Client: The target is a bacterial anti-sigma factor antagonist.

Target sequence: MQIQDRKVDDILVVQPLEKRIDASVATEFKGKMVDWINTGSTRIVLDLSNVDFIDSSGLGAIVSSLKTIGNNGDLVISGIKETVMSLFRLTRMNRVFQIFSSEQEAIQALSKR

Starting minibinder: NEDELLDELIDRFEKAIKSKDGFDEFIKFLNEFKSKFKDDDDSDEIRALLKILKIIIKDIFPD

Predicted complex (target, then binder):
């Protein structure tokens, strides 16, 4: 699974390069997120702008990453496409995660916390 | 009503994700929520949500 990552101050920006986050990659994605969180990157922007599709396993990996952070930080989402947003609305995950139209808005929101 | 119960379920789910102490309360509420809906009587939206939540719960709460 190809993922770009970069730091902006203490915020980790994670951008999957895959078009799909599904059962085939969900375990690997979760593993990478857990590794970053456990090594101290607990304020994360997940940029989904390349992602066309997420299934329930992919969504589970995203929620599991938030669980791993717990009270020690936050995970917010940017660049979500309408196909993926429809899944978030159906599952009410658009209420659990703050969603921003751009990485810059997401980074700014985390910086003020 | 259905919308209010969904709102409460998601609020409790978020609390259970973000804290150590919310899981038992969430599971109690989830079981009560499921008992109020039969598979044949559930809306397509609720059925889809419960299916997805079941998968997510197994992944993030080991019980």
């Amino acid at each position: 699974m190809q993922i770009q990552d970069r730091k902006v101050d203490d915020i980790l920006v994670v951008q999957p390069l895959e078009k799909r986050i599904d059962a085939s990659v969900a375990t690997e994605f979760k593993g990478k997120m857990v590794d970053w969180i456990n090594t101290g990157s607990t304020r994360i922007v997940l940029d989904l702008s390349n992602v066309d599709f997420i299934d329930s396993s992919g969504l589970g990996a995203i929620v599991s990453s938030l669980k791993t952070i717990g009270n020690n930080g936050d995970l917010v989402i940017s660049g979500i496409k309408e196909t993926v947003m429809s899944l978030f609305r159906l599952t009410r995950m658009n209420r659990v995660f703050q969603i921003f139209s751009s990485e810059q808005e997401a980074i700014q929101a985390l910086s003020k916390r | 009503n259905e919308d209010e119960l969904l709102d409460e379920l998601i609020d409790r789910f978020e609390k259970a994700i973000k804290s150590k102490d919310g899981f038992d309360e969430f599971i109690k509420f989830l079981n009560e929520f499921k008992s109020k809906f039969k598979d044949d009587d559930d809306s397509d939206e609720i059925r889809a949500l419960l299916k997805i939540l079941k998968i997510i719960i197994k992944d993030i709460f080991p019980d």

Consultant: Every structure and effect here comes from computational prediction, not measurement.

Client: The first step changes the binder's alanine 16 to methionine, serine 43 to tyrosine and isoleucine 55 to valine. What happens?

Consultant: Predicted affinity is essentially unchanged, so the starting design remains the current lead. Binder Met16 gains a backbone hydrogen bond to target Lys67, while position 43 stays off the interface and position 55 still only grazes target Ser56.

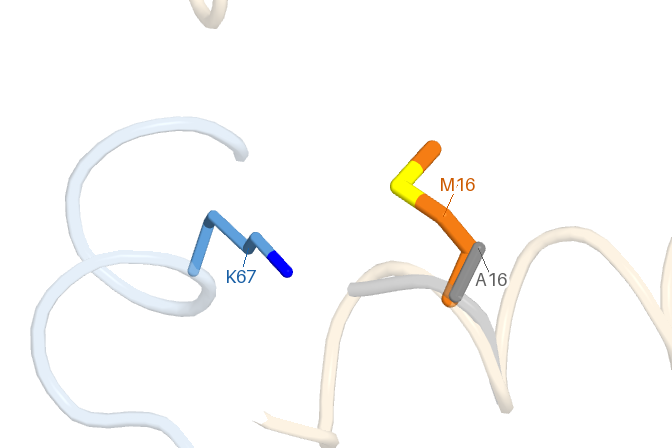
Alanine 16 to methionine beside target Lys67, with the old side chain gray, the new one orange and target residues blue. The close-ups each come from a single predicted structure, whose polar contacts are dashed; the text goes by what most predictions agree on, which may be fewer bonds.

Client: What about phenylalanine 13 to glutamine?

Consultant: The design is predicted to bind far more weakly, and its placement becomes uncertain. Phe13, in the binder's first helix, rests against target Val63 and Met93. A polar amide probably suits that greasy patch poorly.

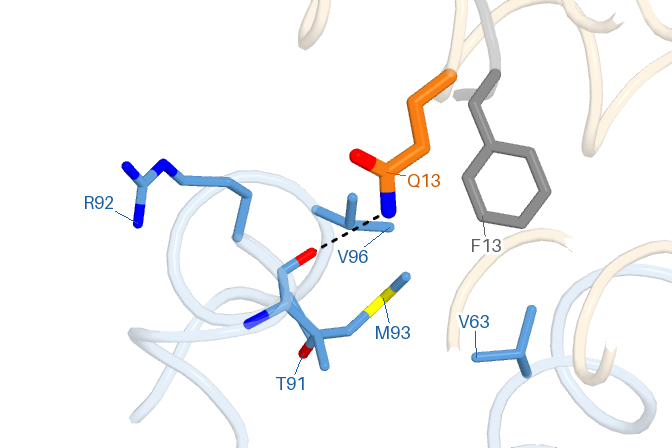
Phenylalanine 13 to glutamine, with target Val63, Thr91, Arg92, Met93 and Val96.

Client: And aspartate 63 to glutamine?

Consultant: It ranks about level and is not kept. Neither side chain at this end of the binder has a lasting contact with the target.

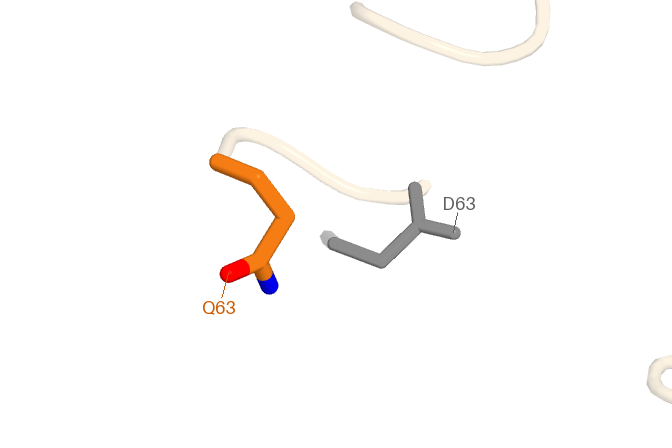
Aspartate 63 to glutamine, with the old binder laid onto the new pose.

Client: Suppose we change phenylalanine 13 to methionine, isoleucine 55 to phenylalanine and phenylalanine 61 to valine?

Consultant: That ranks lower, with no dependable model of the complex. The binder gives up rings against target Val63 and Met93 and against Lys67, while adding bulk near target Ser56. Any of these could be responsible.

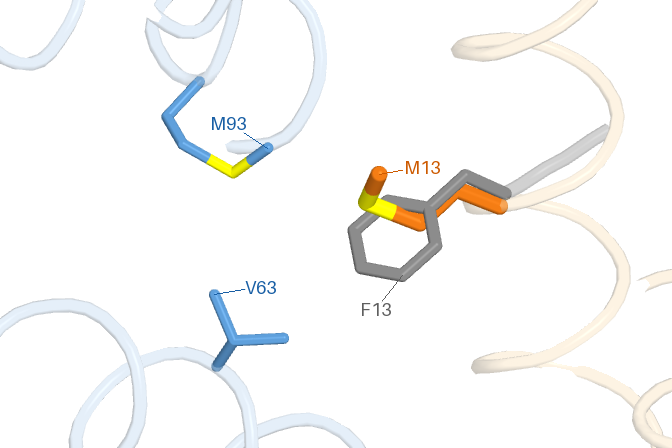
Phenylalanine 13 to methionine, with target Val63 and Met93.

Client: How about isoleucine 10 to phenylalanine, lysine 18 to leucine and aspartate 59 to tryptophan?

Consultant: Together they are predicted to boost binding, and this becomes the current lead. Position 59, in the binder's third helix, trades a salt bridge with target Lys30 for a broad ring lying across target Ala26, Thr27, Lys30, Ser57, Gly60 and Ala61. Small target side chains plausibly leave room for it. Binder Phe10 reaches target Thr91 as well as Arg92, whereas Leu18 loses the lysine's hydrogen bond to target Asn71. This step cannot apportion the credit.

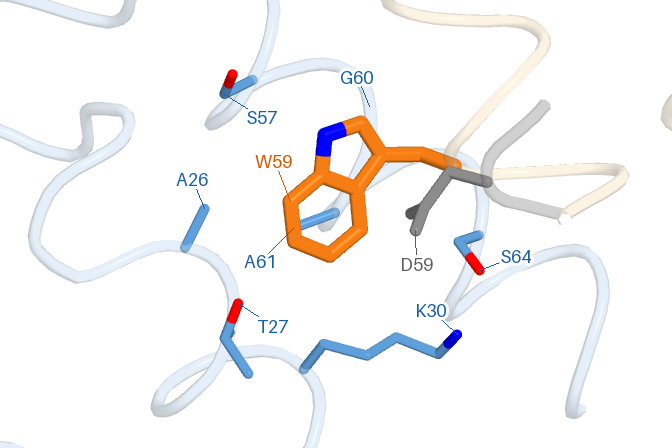
Aspartate 59 to tryptophan, with target Ala26, Thr27, Lys30, Ser57, Gly60, Ala61 and Ser64.

Client: Next, phenylalanine 13 to methionine, isoleucine 17 to tyrosine and tryptophan 59 to valine?

Consultant: Predicted affinity decreases sharply, and the binding arrangement is unresolved. Valine cannot span the surface that binder Trp59 covers, and the other substitutions alter the side chains meeting target Val63 and Met93. Both patches may suffer.

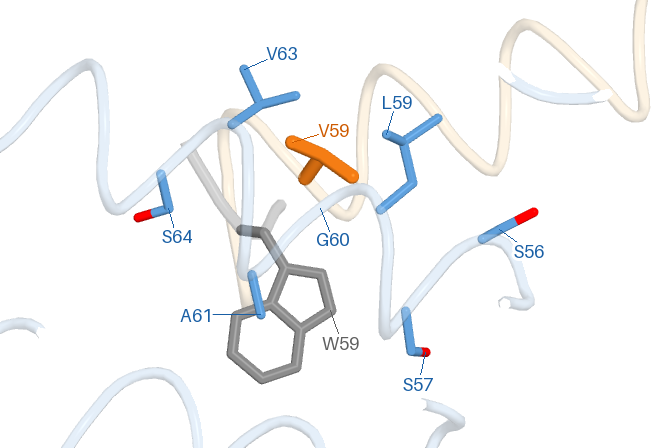
Tryptophan 59 to valine, laid onto the earlier design's pose, with target Ser56, Ser57, Leu59, Gly60, Ala61, Val63 and Ser64.

Client: What of alanine 16 to glycine, leucine 18 to valine and isoleucine 52 to valine?

Consultant: These are predicted to impair binding, and leave no reliable pose. In the current lead, binder Ala16 bonds through its backbone to target Lys67, while Leu18 and Ile52 only brush the target. All three shrink, and glycine may also loosen the helix.

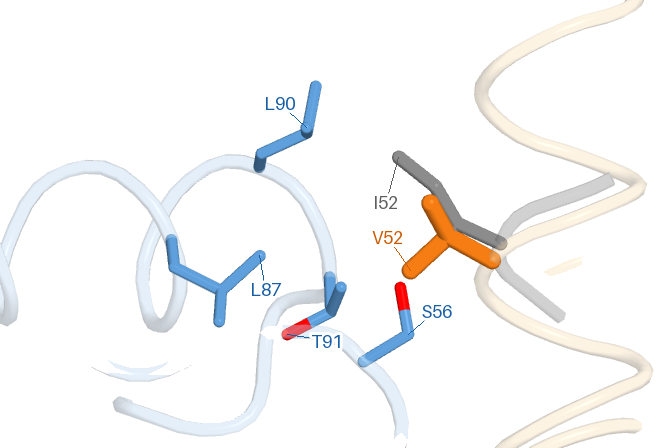
Isoleucine 52 to valine, with target Ser56, Leu87, Leu90 and Thr91.

Client: And isoleucine 17 to glutamine, leucine 18 to arginine and isoleucine 55 to leucine?

Consultant: The variant ranks much lower and cannot be placed with confidence. Binder Ile17 sits against target Val63 and Met93, so making it polar is a plausible cause, although the accompanying substitutions may contribute.

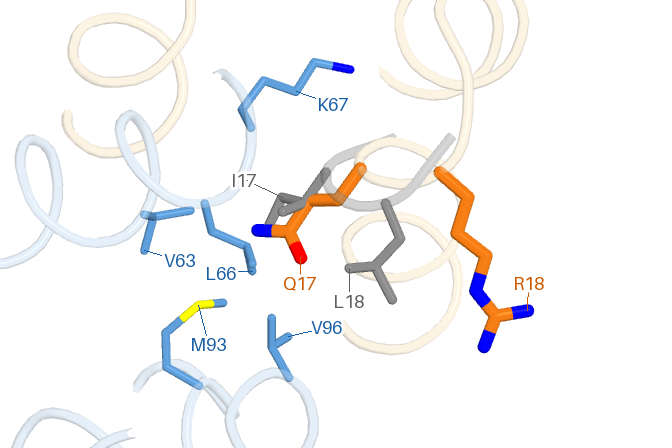
Isoleucine 17 to glutamine and leucine 18 to arginine, laid onto the earlier design's pose, with target Val63, Leu66, Lys67, Met93 and Val96.

Client: What follows from phenylalanine 10 to tyrosine, glutamate 14 to aspartate and lysine 20 to arginine?

Consultant: Binding is predicted to be weaker, with the geometry in doubt. Binder Phe10 acquires a hydroxyl near target Thr91 and Arg92, and Glu14, which leans on target Val96, gets shorter. Conservative-looking substitutions can evidently add up to a cost.

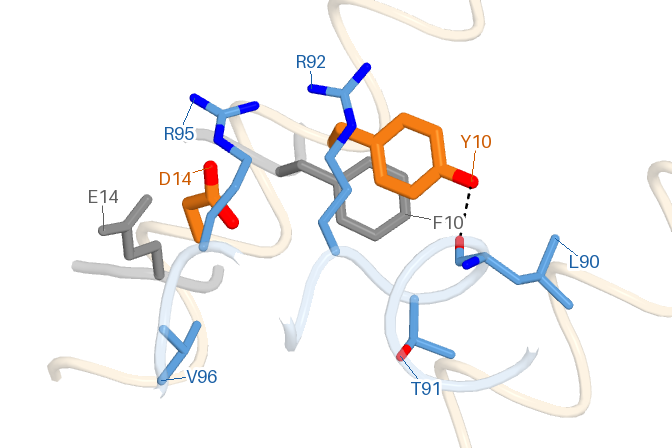
Phenylalanine 10 to tyrosine and glutamate 14 to aspartate, with target Leu90, Thr91, Arg92, Arg95 and Val96.

Client: Now aspartate 7 to glutamate, glutamate 14 to glycine and isoleucine 56 to leucine?

Consultant: This is predicted to diminish binding greatly, and no trustworthy pose emerges. Glycine removes the binder side chain touching target Val96, and leucine reshapes the one fitted against target Leu59, Gly60 and Thr91. Position 7, paired with target Arg92, keeps its charge. The individual effects are unknown.

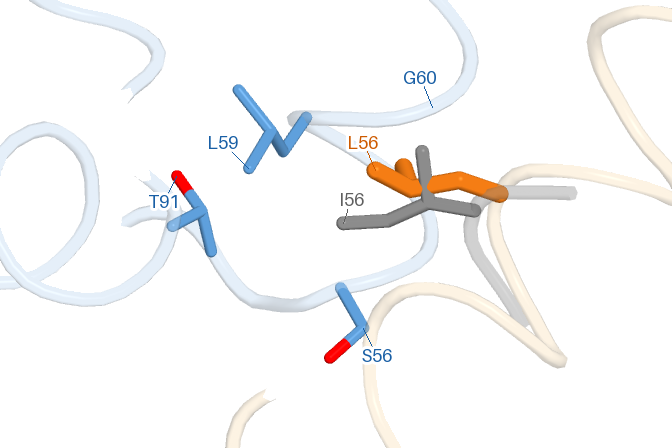
Isoleucine 56 to leucine, with target Ser56, Leu59, Gly60 and Thr91.

Client: How do glutamate 14 to aspartate, isoleucine 17 to tyrosine and isoleucine 55 to serine fare?

Consultant: They rank lower, and the new contacts are uncertain. Tyrosine may be too bulky against target Val63 and Met93, while the shorter side chains may lose touch with target Val96 and Ser56.

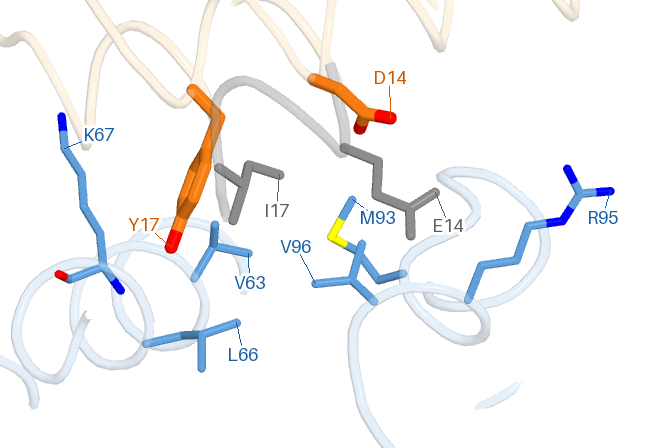
Isoleucine 17 to tyrosine and glutamate 14 to aspartate, with target Val63, Leu66, Lys67, Met93, Arg95 and Val96.

Client: And isoleucine 46 to threonine alone?

Consultant: Predicted affinity decreases, and the pose becomes unreliable. Binder Ile46 has no persistent target contact, so the interface offers no explanation. Perhaps it supports the binder's own fold.

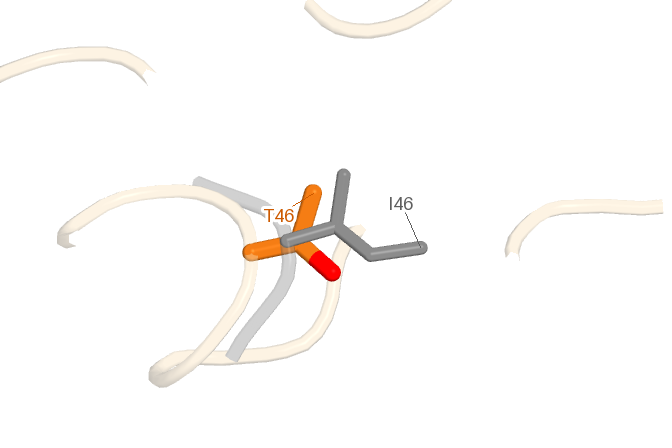
Isoleucine 46 to threonine, with no target residue close enough to draw.

Client: What about alanine 16 to methionine by itself?

Consultant: It is predicted to bind more tightly and becomes the current lead. Both residues make the same backbone hydrogen bond to target Lys67, so contacts do not explain the gain. This substitution was part of the neutral first step, which suggests that its companions or background matter.

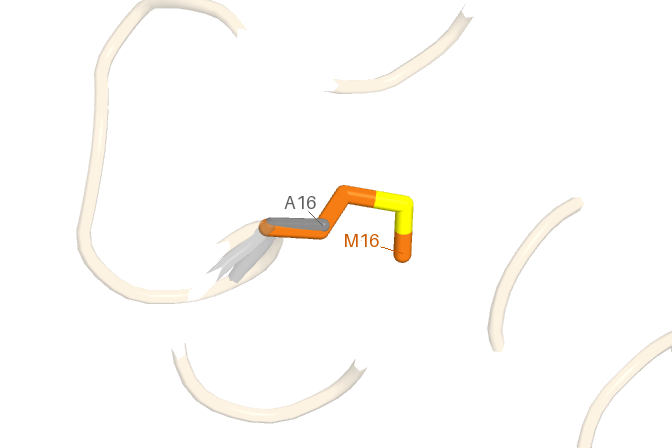
Alanine 16 to methionine, with no target residue close enough to draw.

Client: Then leucine 18 to phenylalanine, tryptophan 59 to glutamate and isoleucine 60 to valine?

Consultant: The combination ranks lower. Binder Glu59 forms a salt bridge with target Lys30 but lacks the ring's contacts with target Ala26, Thr27 and Ala61. Binder Phe18 settles against target Leu66 and Val96, and Val60 keeps target Val63 and Lys67 while adding Ser64. Those gains apparently fail to offset the losses.

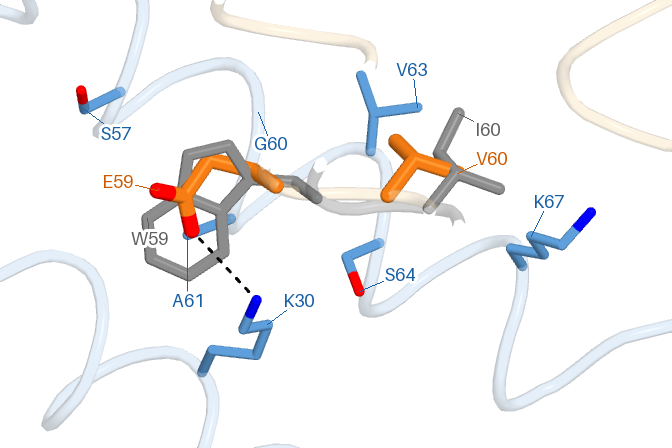
Tryptophan 59 to glutamate and isoleucine 60 to valine, with target Lys30, Ser57, Gly60, Ala61, Val63, Ser64 and Lys67.

Client: And tryptophan 59 to alanine?

Consultant: Predicted affinity decreases steeply. Binder Ala59 retains backbone hydrogen bonds to target Lys30 and Ser64, but its packing shrinks to target Gly60. This lone substitution points to the ring's broad coverage as what makes the position valuable.

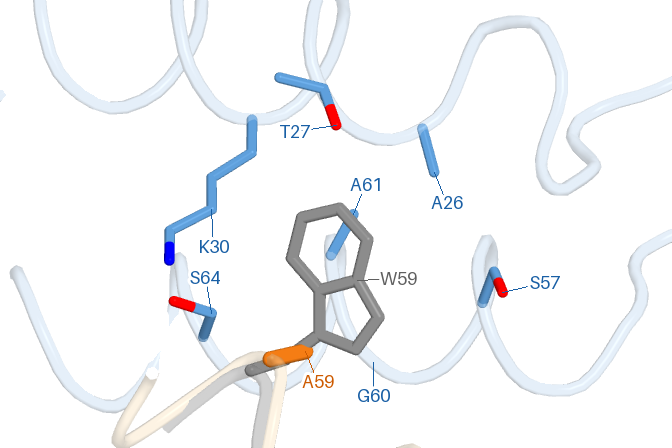
Tryptophan 59 to alanine, with target Ala26, Thr27, Lys30, Ser57, Gly60, Ala61 and Ser64.

Client: What comes of aspartate 7 to glutamate, lysine 20 to glycine and aspartate 63 to glutamine?

Consultant: They are predicted to improve binding, and all carry forward as the current lead. Binder Asp7 paired with target Arg92, and the longer Glu7 reaches target Arg95 too. Binder Glu14 also gains a salt bridge to that Arg95, though the backbone bonds from binder Met16 and Ser19 to target Lys67 disappear. Positions 20 and 63 have little or no target contact. Better charge pairing is a plausible reason, but Glu7 is not tested alone.

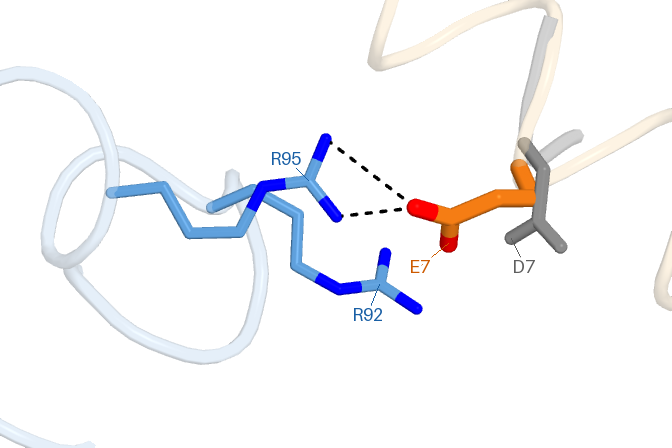
Aspartate 7 to glutamate, with target Arg92 and Arg95.

Client: How about isoleucine 57 to phenylalanine?

Consultant: The design is predicted to bind more weakly. Neither residue steadily touches the target, yet binder Glu14, Leu53 and Ile60 lose interactions with target Arg95, Thr91 and Lys67, respectively. The larger ring may shift the binder's helices.

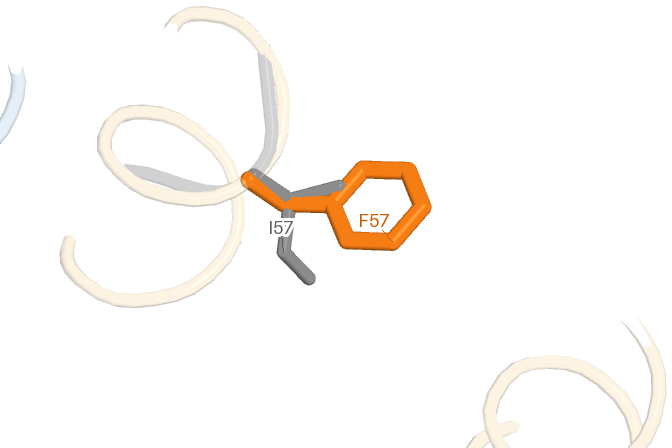
Isoleucine 57 to phenylalanine, with no target residue close enough to draw.

Client: And phenylalanine 13 to glutamine, glycine 22 to alanine and isoleucine 55 to valine?

Consultant: That ranks far lower, without a credible pose. Binder Phe13 lies against target Met93, and glutamine there was already very costly alone, making it the likeliest cause. Binder Gly22 is off the interface, while Ile55 touches target Ser56.

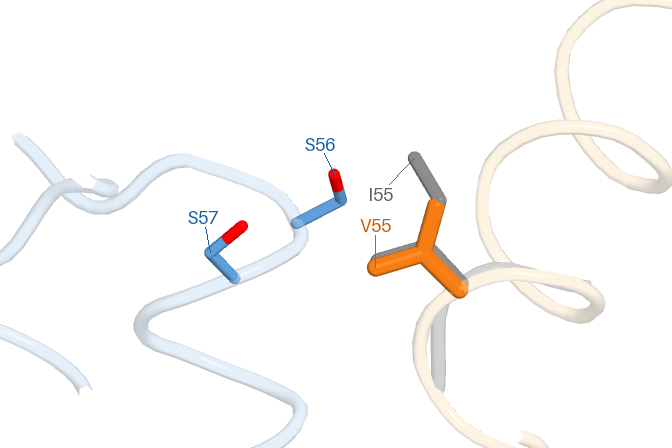
Isoleucine 55 to valine, with target Ser56 and Ser57.

Client: What about glutamate 7 to proline, phenylalanine 10 to tyrosine and phenylalanine 61 to valine?

Consultant: They are predicted to diminish binding. Binder Pro7 forfeits the salt bridges to target Arg92 and Arg95 and may distort its helix, and Val61 loses a light touch on target Lys67. Binder Tyr10 keeps its packing and adds a hydrogen bond to the backbone of target Leu90, apparently too little to compensate.

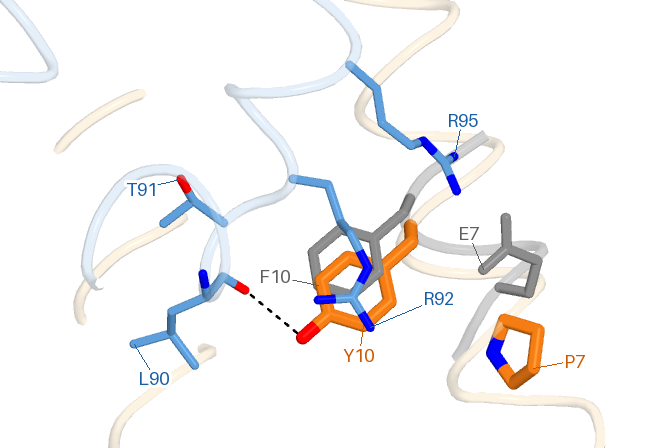
Phenylalanine 10 to tyrosine and glutamate 7 to proline, with target Leu90, Thr91, Arg92 and Arg95.

Client: Which design is best overall?

Consultant: The current lead, carrying Glu7, Phe10, Met16, Leu18, Gly20, Trp59 and Gln63. It ranks far above the start, with a confidently predicted interface.

Final sequence: NEDELLEELFDRFEKMILSGDGFDEFIKFLNEFKSKFKDDDDSDEIRALLKILKIIIKWIFPQ

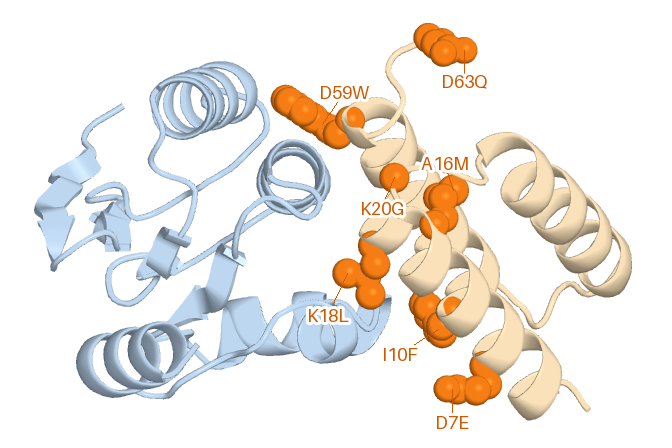
The final complex, with the target pale blue, the binder pale orange and side chains that differ from the start as orange spheres.

Client: So what does this target want from a binder?

Consultant: The predictions favor a hydrophobic face built from the first and third helices, with acidic residues alongside. The clearest preferences are tryptophan at binder position 59, spread over the target surface around Ala26, Lys30 and Gly60, and phenylalanine at 13, against target Met93. Binder Ile17, Ile56 and Ile60 gather around target Val63, while Phe10, Leu49 and Leu53 cover target Leu90, Thr91 and Arg92. Binder Glu7, Asp11 and Glu14 complement the target's Arg92 and Arg95. These latter assignments rest on modelled contacts and combined substitutions, so they are less certain. Methionine is favored at binder position 16, for unclear reasons.

The predictions argue against shrinking binder Trp59, even in exchange for a salt bridge, and against polar residues at 13 and probably 17. They also disfavor glycine or proline within the first helix, though only in combinations. Binder Ile46 and Ile57 are best retained, since replacing either lowers predicted affinity despite their lack of steady target contact.